# Nanobody variants against V-type ATP synthase subunit F

The target was V-type ATP synthase subunit F from Candidatus Methanosuratincola.

Target sequence: MKIFFVGSPQLADGYKIAGVDPIAVATEDDFLQALQSLASNEEAGIVLMDSDYASAVKGKVEKLKIRSKLPVFIEVPGRKTGAAVDLKAMISRIMGVNV

Starting nanobody: QVQLQESGGGLVQAGGSLRLSCAASERTLSRYNRGWFRQGPGKEREFAAAIITLDGRTYYADSVKGRFTISRDNDKNTVYLQMNSLKPDDTAVYYCAATTYFGEEFVLKEEYYSYWGQGTQVTVSS

This is the structural model for those sequences.
């Protein structure tokens, strides 16, 4: 099982340092296409979604989030809506919620 | 640090074929998108081919479409560029590169690639 992040390049670099597999996007279409590809990826356990992109396409994201199968899609603070975040603490909380 | 290693270059007659290999030294790079860029004598470096690792989409420069094929091995550590029907104009140093950027608008442009190999020379004689 692996944890992916899909979102802005700047946040993707931070998640890479924390041991999360980064997928950097710049458009909403690429964001959605990456999520759809991960939905069928057998290695994906958790997909962290940049809320700046997820909020722009809420309807399509909600369809993915109500799926009962892996991966679990979780929104995380984006570059526009987030302050400095403790990525280690946030990842620990997410892992605890899904255990 | 991350390393990409090209191999398979050399001298070939026009109409011939070569297969270039790009090996990643780290397993995490196997998930990054890979591209091939080339720089001919006296020319700027230009895009040749790319593969999106996550979904398998491939992209080619117009000058190589139908002649070059990019692919990856089963364990995803190595990316290949099969070059057929080679022309003297294909003479160049070929560079392998990797990027985390997802999407066509990124993988065609060298400024989005953060990891680069040393290059391998391909020379096509007339």
């Amino acid at each position: 099982m692996k944890i992916f992040f899909v979102g802005s390049p700047q946040l993707a670099d931070g998640y890479k340092i924390a041991g999360v597999d980064p997928i950097a996007v710049a458009t909403e279409d690429d964001f959605l296409q990456a999520l759809q590809s991960l939905a069928s990826n057998e290695e994906a356990g958790i997909v962290l979604m940049d809320s700046d992109y997820a909020s722009a396409v809420k309807g399509k994201v909600e369809k993915l989030k109500i799926r009962s199968k892996l991966p679990v899609f979780i929104e995380v603070p984006g570059r526009k809506t987030g302050a400095a975040v403790d990525l280690k603490a946030m990842i620990s909380r997410i892992m605890g919620v899904n255990v | 640090q991350v390393q990409l290693q090209e191999s398979g270059g050399g001298l070939v007659q026009a109409g011939g074929s070569l297969r270039l290999s790009c090996a990643a030294s780290e397993r995490t790079l196997s998930r990054y998108n890979r591209g091939w860029f080339r720089q001919g004598p006296g020319k700027e470096r230009e895009f040749a081919a790319a593969i999106i690792t996550l979904d398998g989409r491939t992209y080619y420069a117009d000058s190589v479409k139908g002649r070059f094929t990019i692919s990856r091995d089963n364990d995803k550590n190595t990316v290949y560029l099969q070059m057929n029907s080679l022309k003297p104009d294909d003479t160049a140093v070929y560079y392998c590169a990797a990027t985390t950027y997802f999407g066509e608008e990124f993988v065609l442009k060298e400024e989005y690639y953060s990891y680069w190999g040393q290059g391998t020379q391909v020379t096509v004689s007339s």

All structures and binding changes described here were computed from predicted interfaces, and none was measured.

## CDR3 and its neighbouring loops

The binder mutation E105->A was predicted to be binding-neutral. This CDR3 glutamate lay near the like charge of target D30, whereas alanine made no steady contact. Relieving that repulsion apparently mattered little, and the starting design remained the parent.

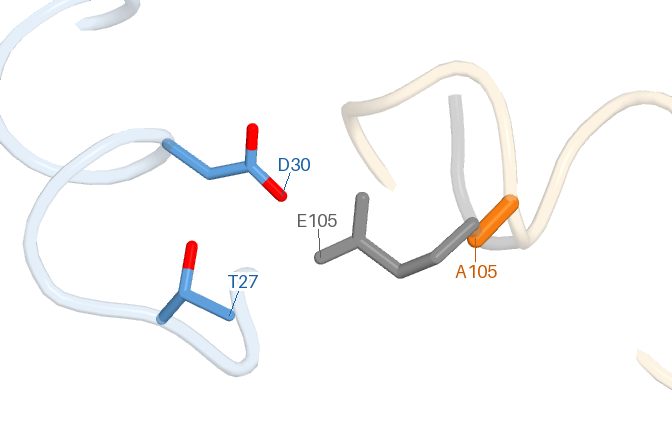
E105->A beside target T27 and D30, with the old side chain gray, the new one orange and target residues blue. Throughout, dashed lines are the polar contacts of just the one model drawn; some don't hold up in repeat predictions, and the text doesn't count them.

L29->P + Y32->V + T100->F + F102->W appeared to improve modelled binding and became the parent. In CDR3, F100 added packing against target K16, P22 and A24, while W102 held target I23, Q33 and A34 but gave up V25 and D30. Both kept their backbone hydrogen bonds to target A24. In CDR1, position 29 stayed out of contact and V32 lost tyrosine's hydrogen bond to target K16. The broader nonpolar surface of F100 plausibly helped, although no mutation was isolated.

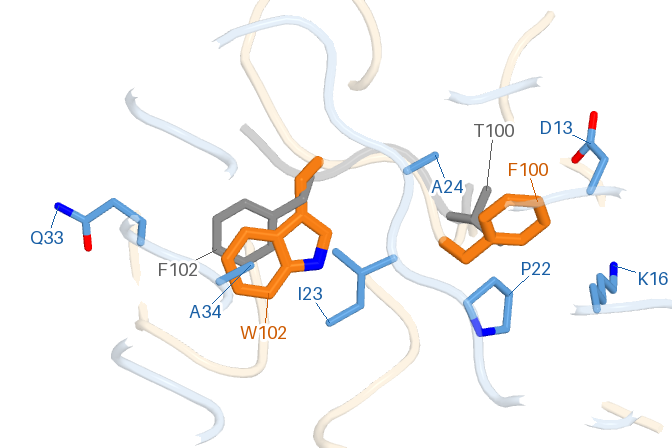
F102->W and T100->F among target K16, P22, I23, A24, Q33 and A34.

For T28->R + R57->S + Y101->M + W102->F, the computed verdict was a greatly impaired binder that could not be placed reliably. In the parent, binder R57 had formed a salt bridge with target D30, and binder Y101 had rested on target P9 and A24. Losing either could have contributed, but the mutations could not be separated.

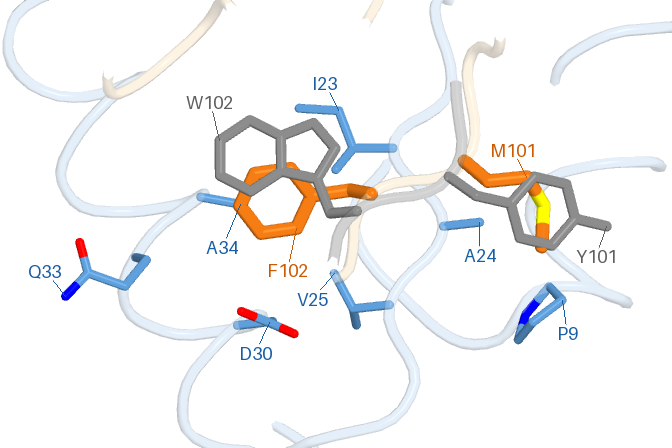
W102->F and Y101->M, laid onto the parent's pose, near target P9, I23, A24, Q33 and A34.

With D55->S, the predicted grip on the target tightened. The CDR2 aspartate had only grazed the target helix at Q33 and S37, whereas serine packed against Q33 and hydrogen-bonded to it. A small, uncharged hydroxyl seemed to suit this polar surface, and the mutation was retained.

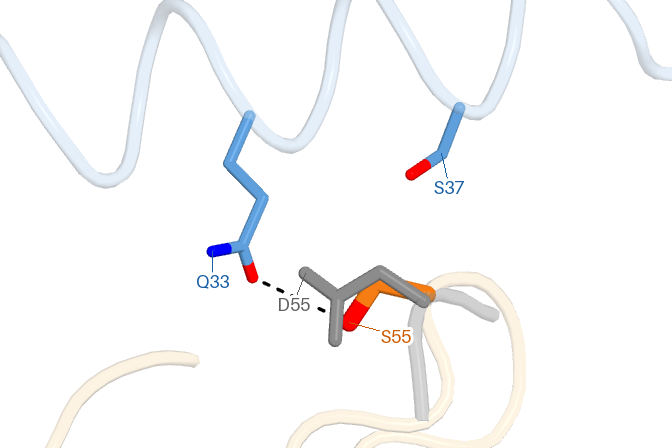
D55->S beside target Q33 and S37.

R31->Y + F100->M rendered the binder less sticky in the model. Binder Y31 traded arginine's salt bridge with target E43 for packing and a hydrogen bond at target D21. Binder M100 still reached target K16 and P22, but lost both packing and backbone bonding at A24. That detachment from the target strand was a plausible, though unisolated, cause.

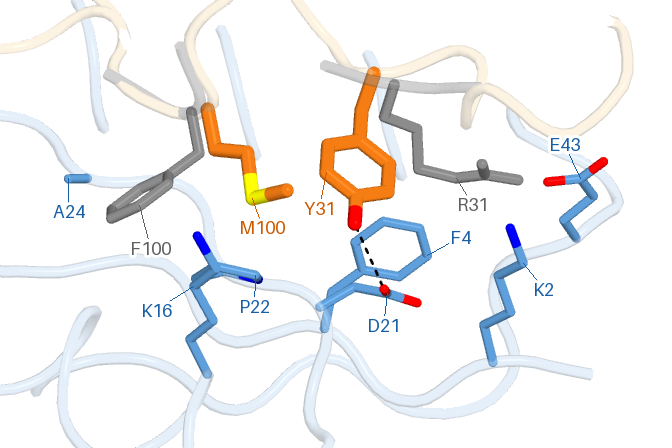
F100->M and R31->Y with target F4, K16, D21, P22, A24 and E43.

## The surface around target P9 and the binder's CDR1

Y101->W was a large predicted loss for binding. Tryptophan extended this CDR3 residue's packing from target P9 and A24 to V25 and A26, yet binder S55 parted from target Q33 and binder E105 from target A26. The larger ring may have been accommodated at the expense of other contacts.

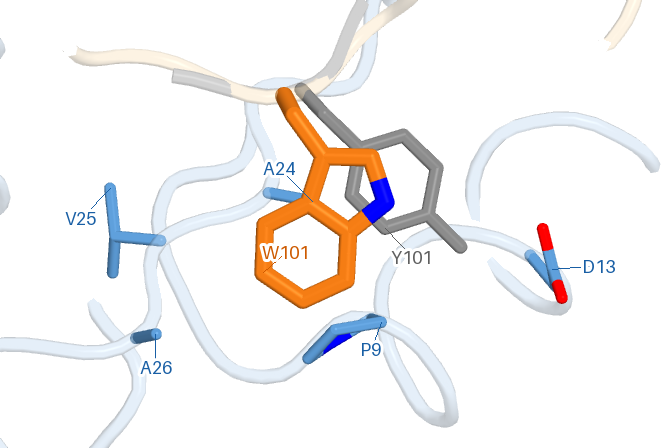
Y101->W against target P9, D13, A24, V25 and A26.

S30->G appeared to improve computed binding and was carried forward. The CDR1 serine had scarcely reached target E43, and glycine made no stable contact, so the contacts did not explain the gain.

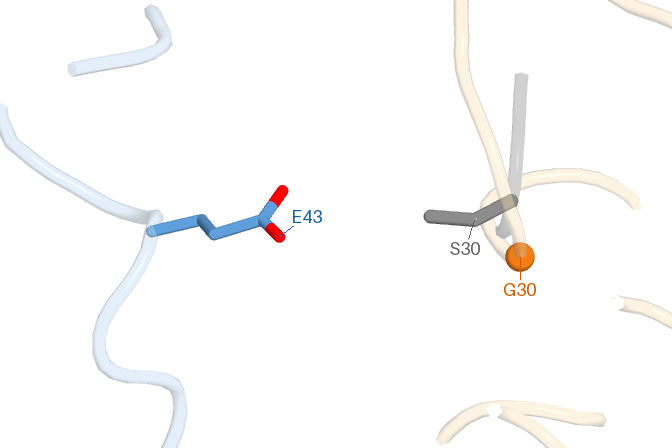
S30->G near target E43.

When Y101->W was repeated on this new parent, the predicted verdict was a severely impaired binder. Tyrosine had again lain against target P9 and A24, but the variant yielded no trustworthy pose in which to examine the tryptophan.

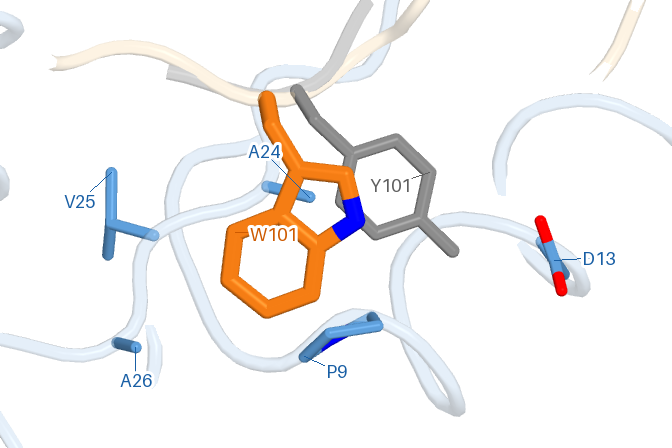
Y101->W with target P9, D13 and A24 to A26.

The modelled grip of the S55->T + R57->K + F100->Y + G103->I variant loosened sharply. Binder Y100 kept phenylalanine's contacts and added target A12 and a hydrogen bond to D13. In CDR2, however, T55 only brushed target Q33, and K57 lacked arginine's salt bridge to target D30. Binder I103 settled on target V25 and A26 while binder F106 lost them, suggesting competition for one patch. No single mutation could be blamed.

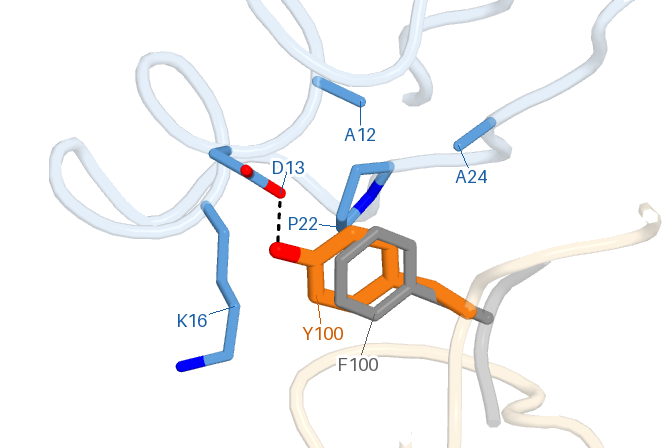
F100->Y among target A12, D13, K16, P22 and A24.

R31->D left the binder about as sticky as before in the prediction and was not kept. The salt bridge to target E43 disappeared, while binder F100 and W102 gained packing on target A12 and V25, respectively. Tolerance of a charge reversal suggested that the bridge was dispensable.

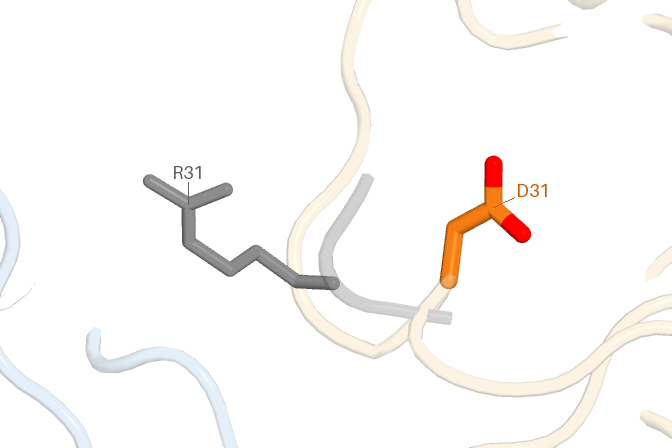
R31->D, with the parent laid onto the new pose and no target residue near enough to draw.

Y101->D was a large computed loss for binding, with no dependable pose. It replaced the ring lying on target P9 and A24 with a short carboxylate, which would probably be costly to bury against these nonpolar residues.

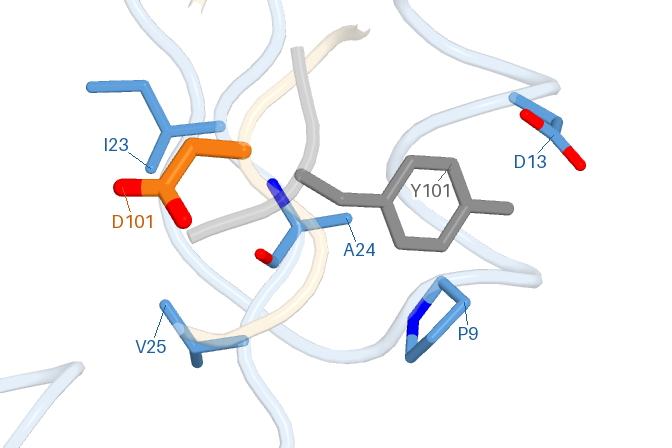
Y101->D, laid onto the parent's pose, near target P9, D13, I23, A24 and V25.

N33->T + E104->S appeared to improve predicted binding, and this variant became the parent. Neither position contacted the target steadily, before or after. Elsewhere, binder V32 gained packing on target I23 and binder F100 on target A12, although binder R31 approached the like-charged target K2. The benefit may have come indirectly through loop positioning, and could not be assigned to either mutation.

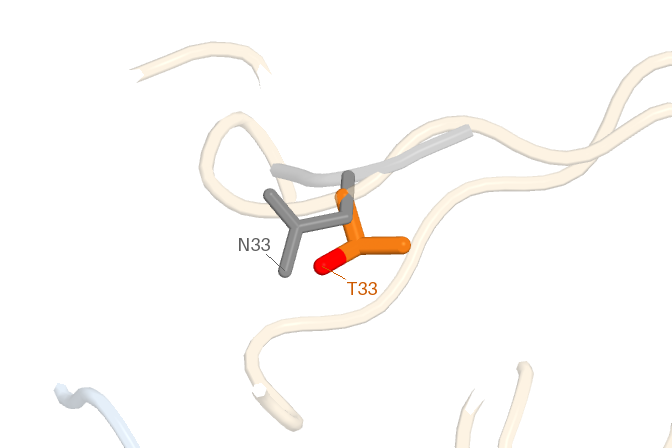
N33->T, with no target residue close enough to be shown.

## The binder loops along target D21 to D30

On this background, Y101->W was judged by the model to give an impaired binder. Tryptophan covered target P9 and A24 as tyrosine had, but binder E105 lost target A26 and binder F106 lost target V25. The extra bulk again seemed to unsettle its neighbours.

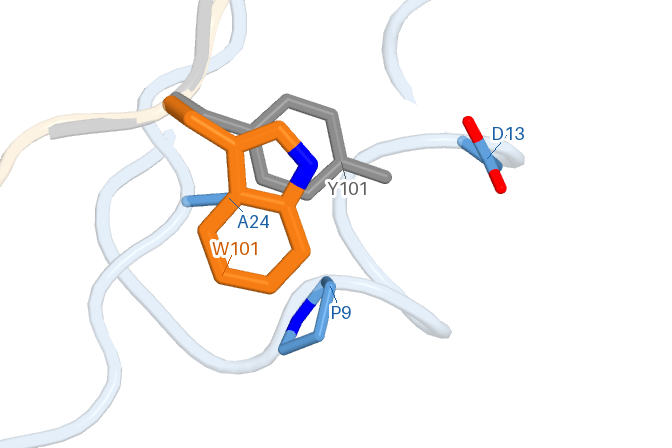
Y101->W beside target P9, D13 and A24.

With V32->K + F100->Y + Y101->R + F106->D, the predicted grip loosened greatly. Binder K32 gained a salt bridge to target D21, and binder Y100 a hydrogen bond to target D13. Against this, binder R101 lost target A24, and binder D106 merely skimmed target A26, where phenylalanine had covered P9, V25 and A26. Taken together, the new polar contacts apparently could not replace the lost aromatic packing.

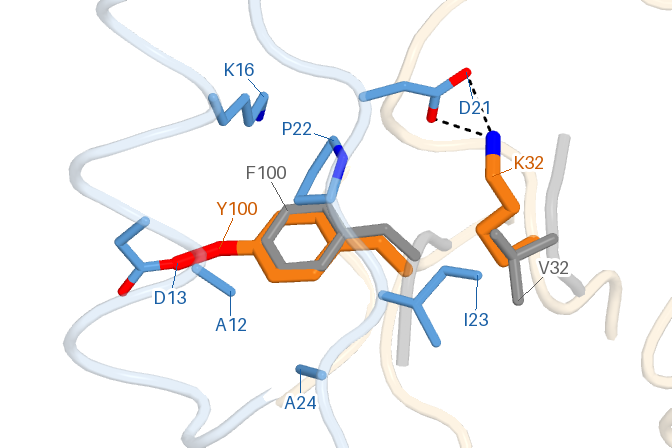
F100->Y and V32->K among target D13, K16, D21, P22, I23 and A24.

G103->R made the binder far less sticky in the model, and its placement became uncertain. Glycine had sat in glancing contact with target D30, so arginine might have offered a complementary charge. The loop may instead have needed glycine's small size or backbone freedom, consistent with the earlier variant carrying I103.

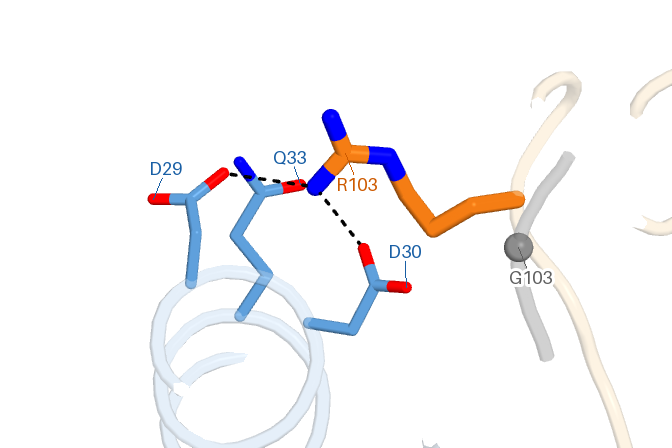
G103->R near target D29, D30 and Q33.

Y101->A was a predicted loss for binding. Alanine no longer reached target P9 and hardly met A24. With no other contact changes apparent, the result suggested that the ring's own packing mattered.

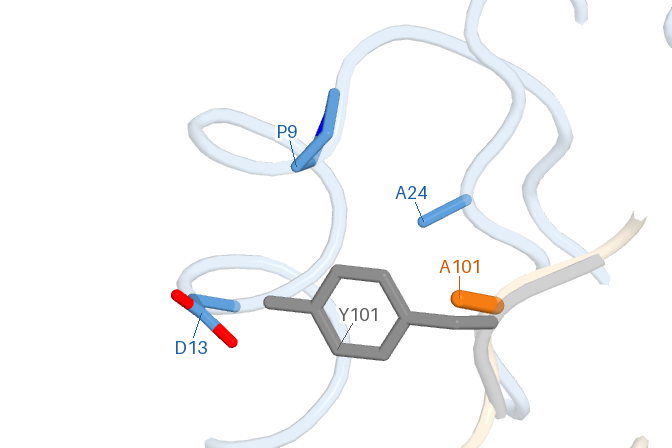
Y101->A facing target P9, D13 and A24.

Y101->N appeared to impair computed binding severely, leaving no reliable pose. A small polar amide was presumably a poor substitute for the ring on target P9 and A24, implying that charge alone had not explained the aspartate result.

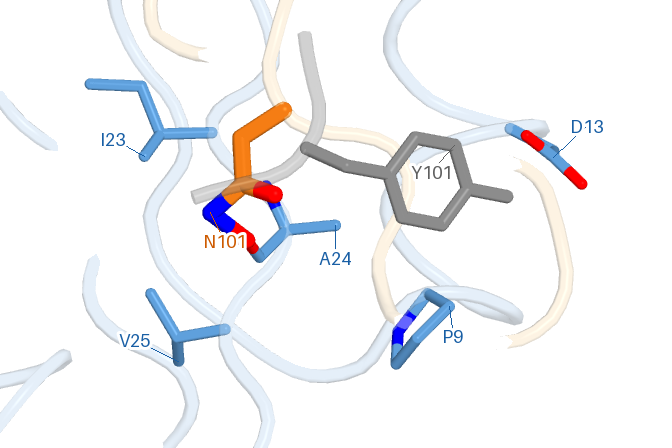
Y101->N with target P9, D13, I23, A24 and V25.

For R31->G, the modelled verdict was an equivalent binder, and the parent was unchanged. Glycine removed the positive charge near target K2 and made no steady contact of its own. As with aspartate, this CDR1 position seemed to matter little.

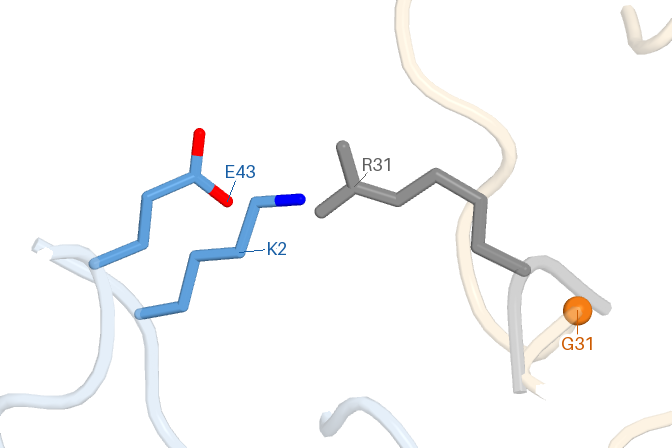
R31->G near target K2 and E43.

The predicted grip of the R31->L + Y101->A + E105->A + F106->L variant loosened markedly. Binder L31 and A105 removed like-charge pairings with target K2 and D30, and binder L106 retained target P9, V25 and A26 while adding A24. Binder A101 again surrendered the ring's packing. That probably contributed, although the loss was larger than with Y101->A alone, so the other mutations may have added to it.

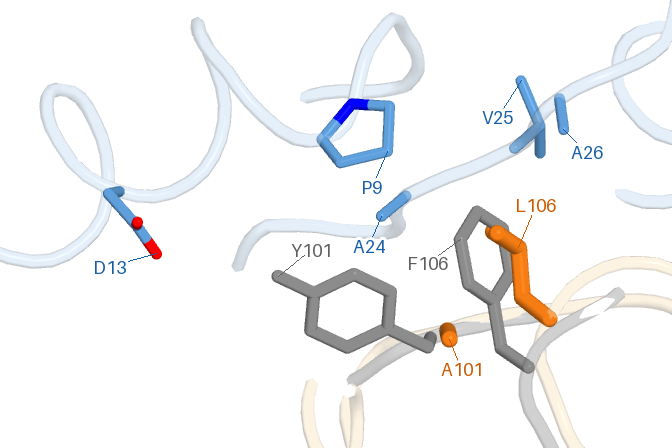
F106->L and Y101->A against target P9, D13, A24, V25 and A26.

## The interface as a whole

The best design carried L29->P + S30->G + Y32->V + N33->T + D55->S + T100->F + F102->W + E104->S. It was predicted to bind far better than the starting nanobody, and its interface was modelled with confidence.

Final sequence: QVQLQESGGGLVQAGGSLRLSCAASERTPGRVTRGWFRQGPGKEREFAAAIITLSGRTYYADSVKGRFTISRDNDKNTVYLQMNSLKPDDTAVYYCAATFYWGSEFVLKEEYYSYWGQGTQVTVSS

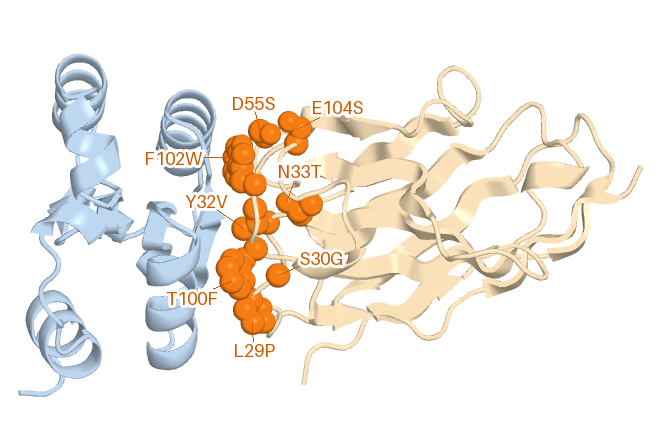
The final complex, with the target pale blue, the binder pale orange and side chains differing from the start as orange spheres.

The predictions favored an aromatic CDR3 laid along the target strand around A24, with backbone hydrogen bonds to that residue from binder positions 100 and 102. Binder F100 covered target A12, K16, P22 and A24, binder W102 spanned target I23 and V25 and the helix at D30, Q33 and A34, and binder F106 lay on target P9, V25 and A26. The clearest preference was for tyrosine at binder position 101, against target P9 and A24, where larger, smaller, polar and acidic replacements all weakened predicted binding.

Around this core, the predictions favored small binder residues: glycine at 30 and 103, and serine at 55, although its contact with target Q33 did not persist in the final model. Removing like-charge pairings at binder positions 31 or 105 brought no predicted benefit. The changes to avoid, as far as the model and the combined variants could show, were adding bulk at position 103 and trading CDR3's aromatic packing for charged or polar side chains.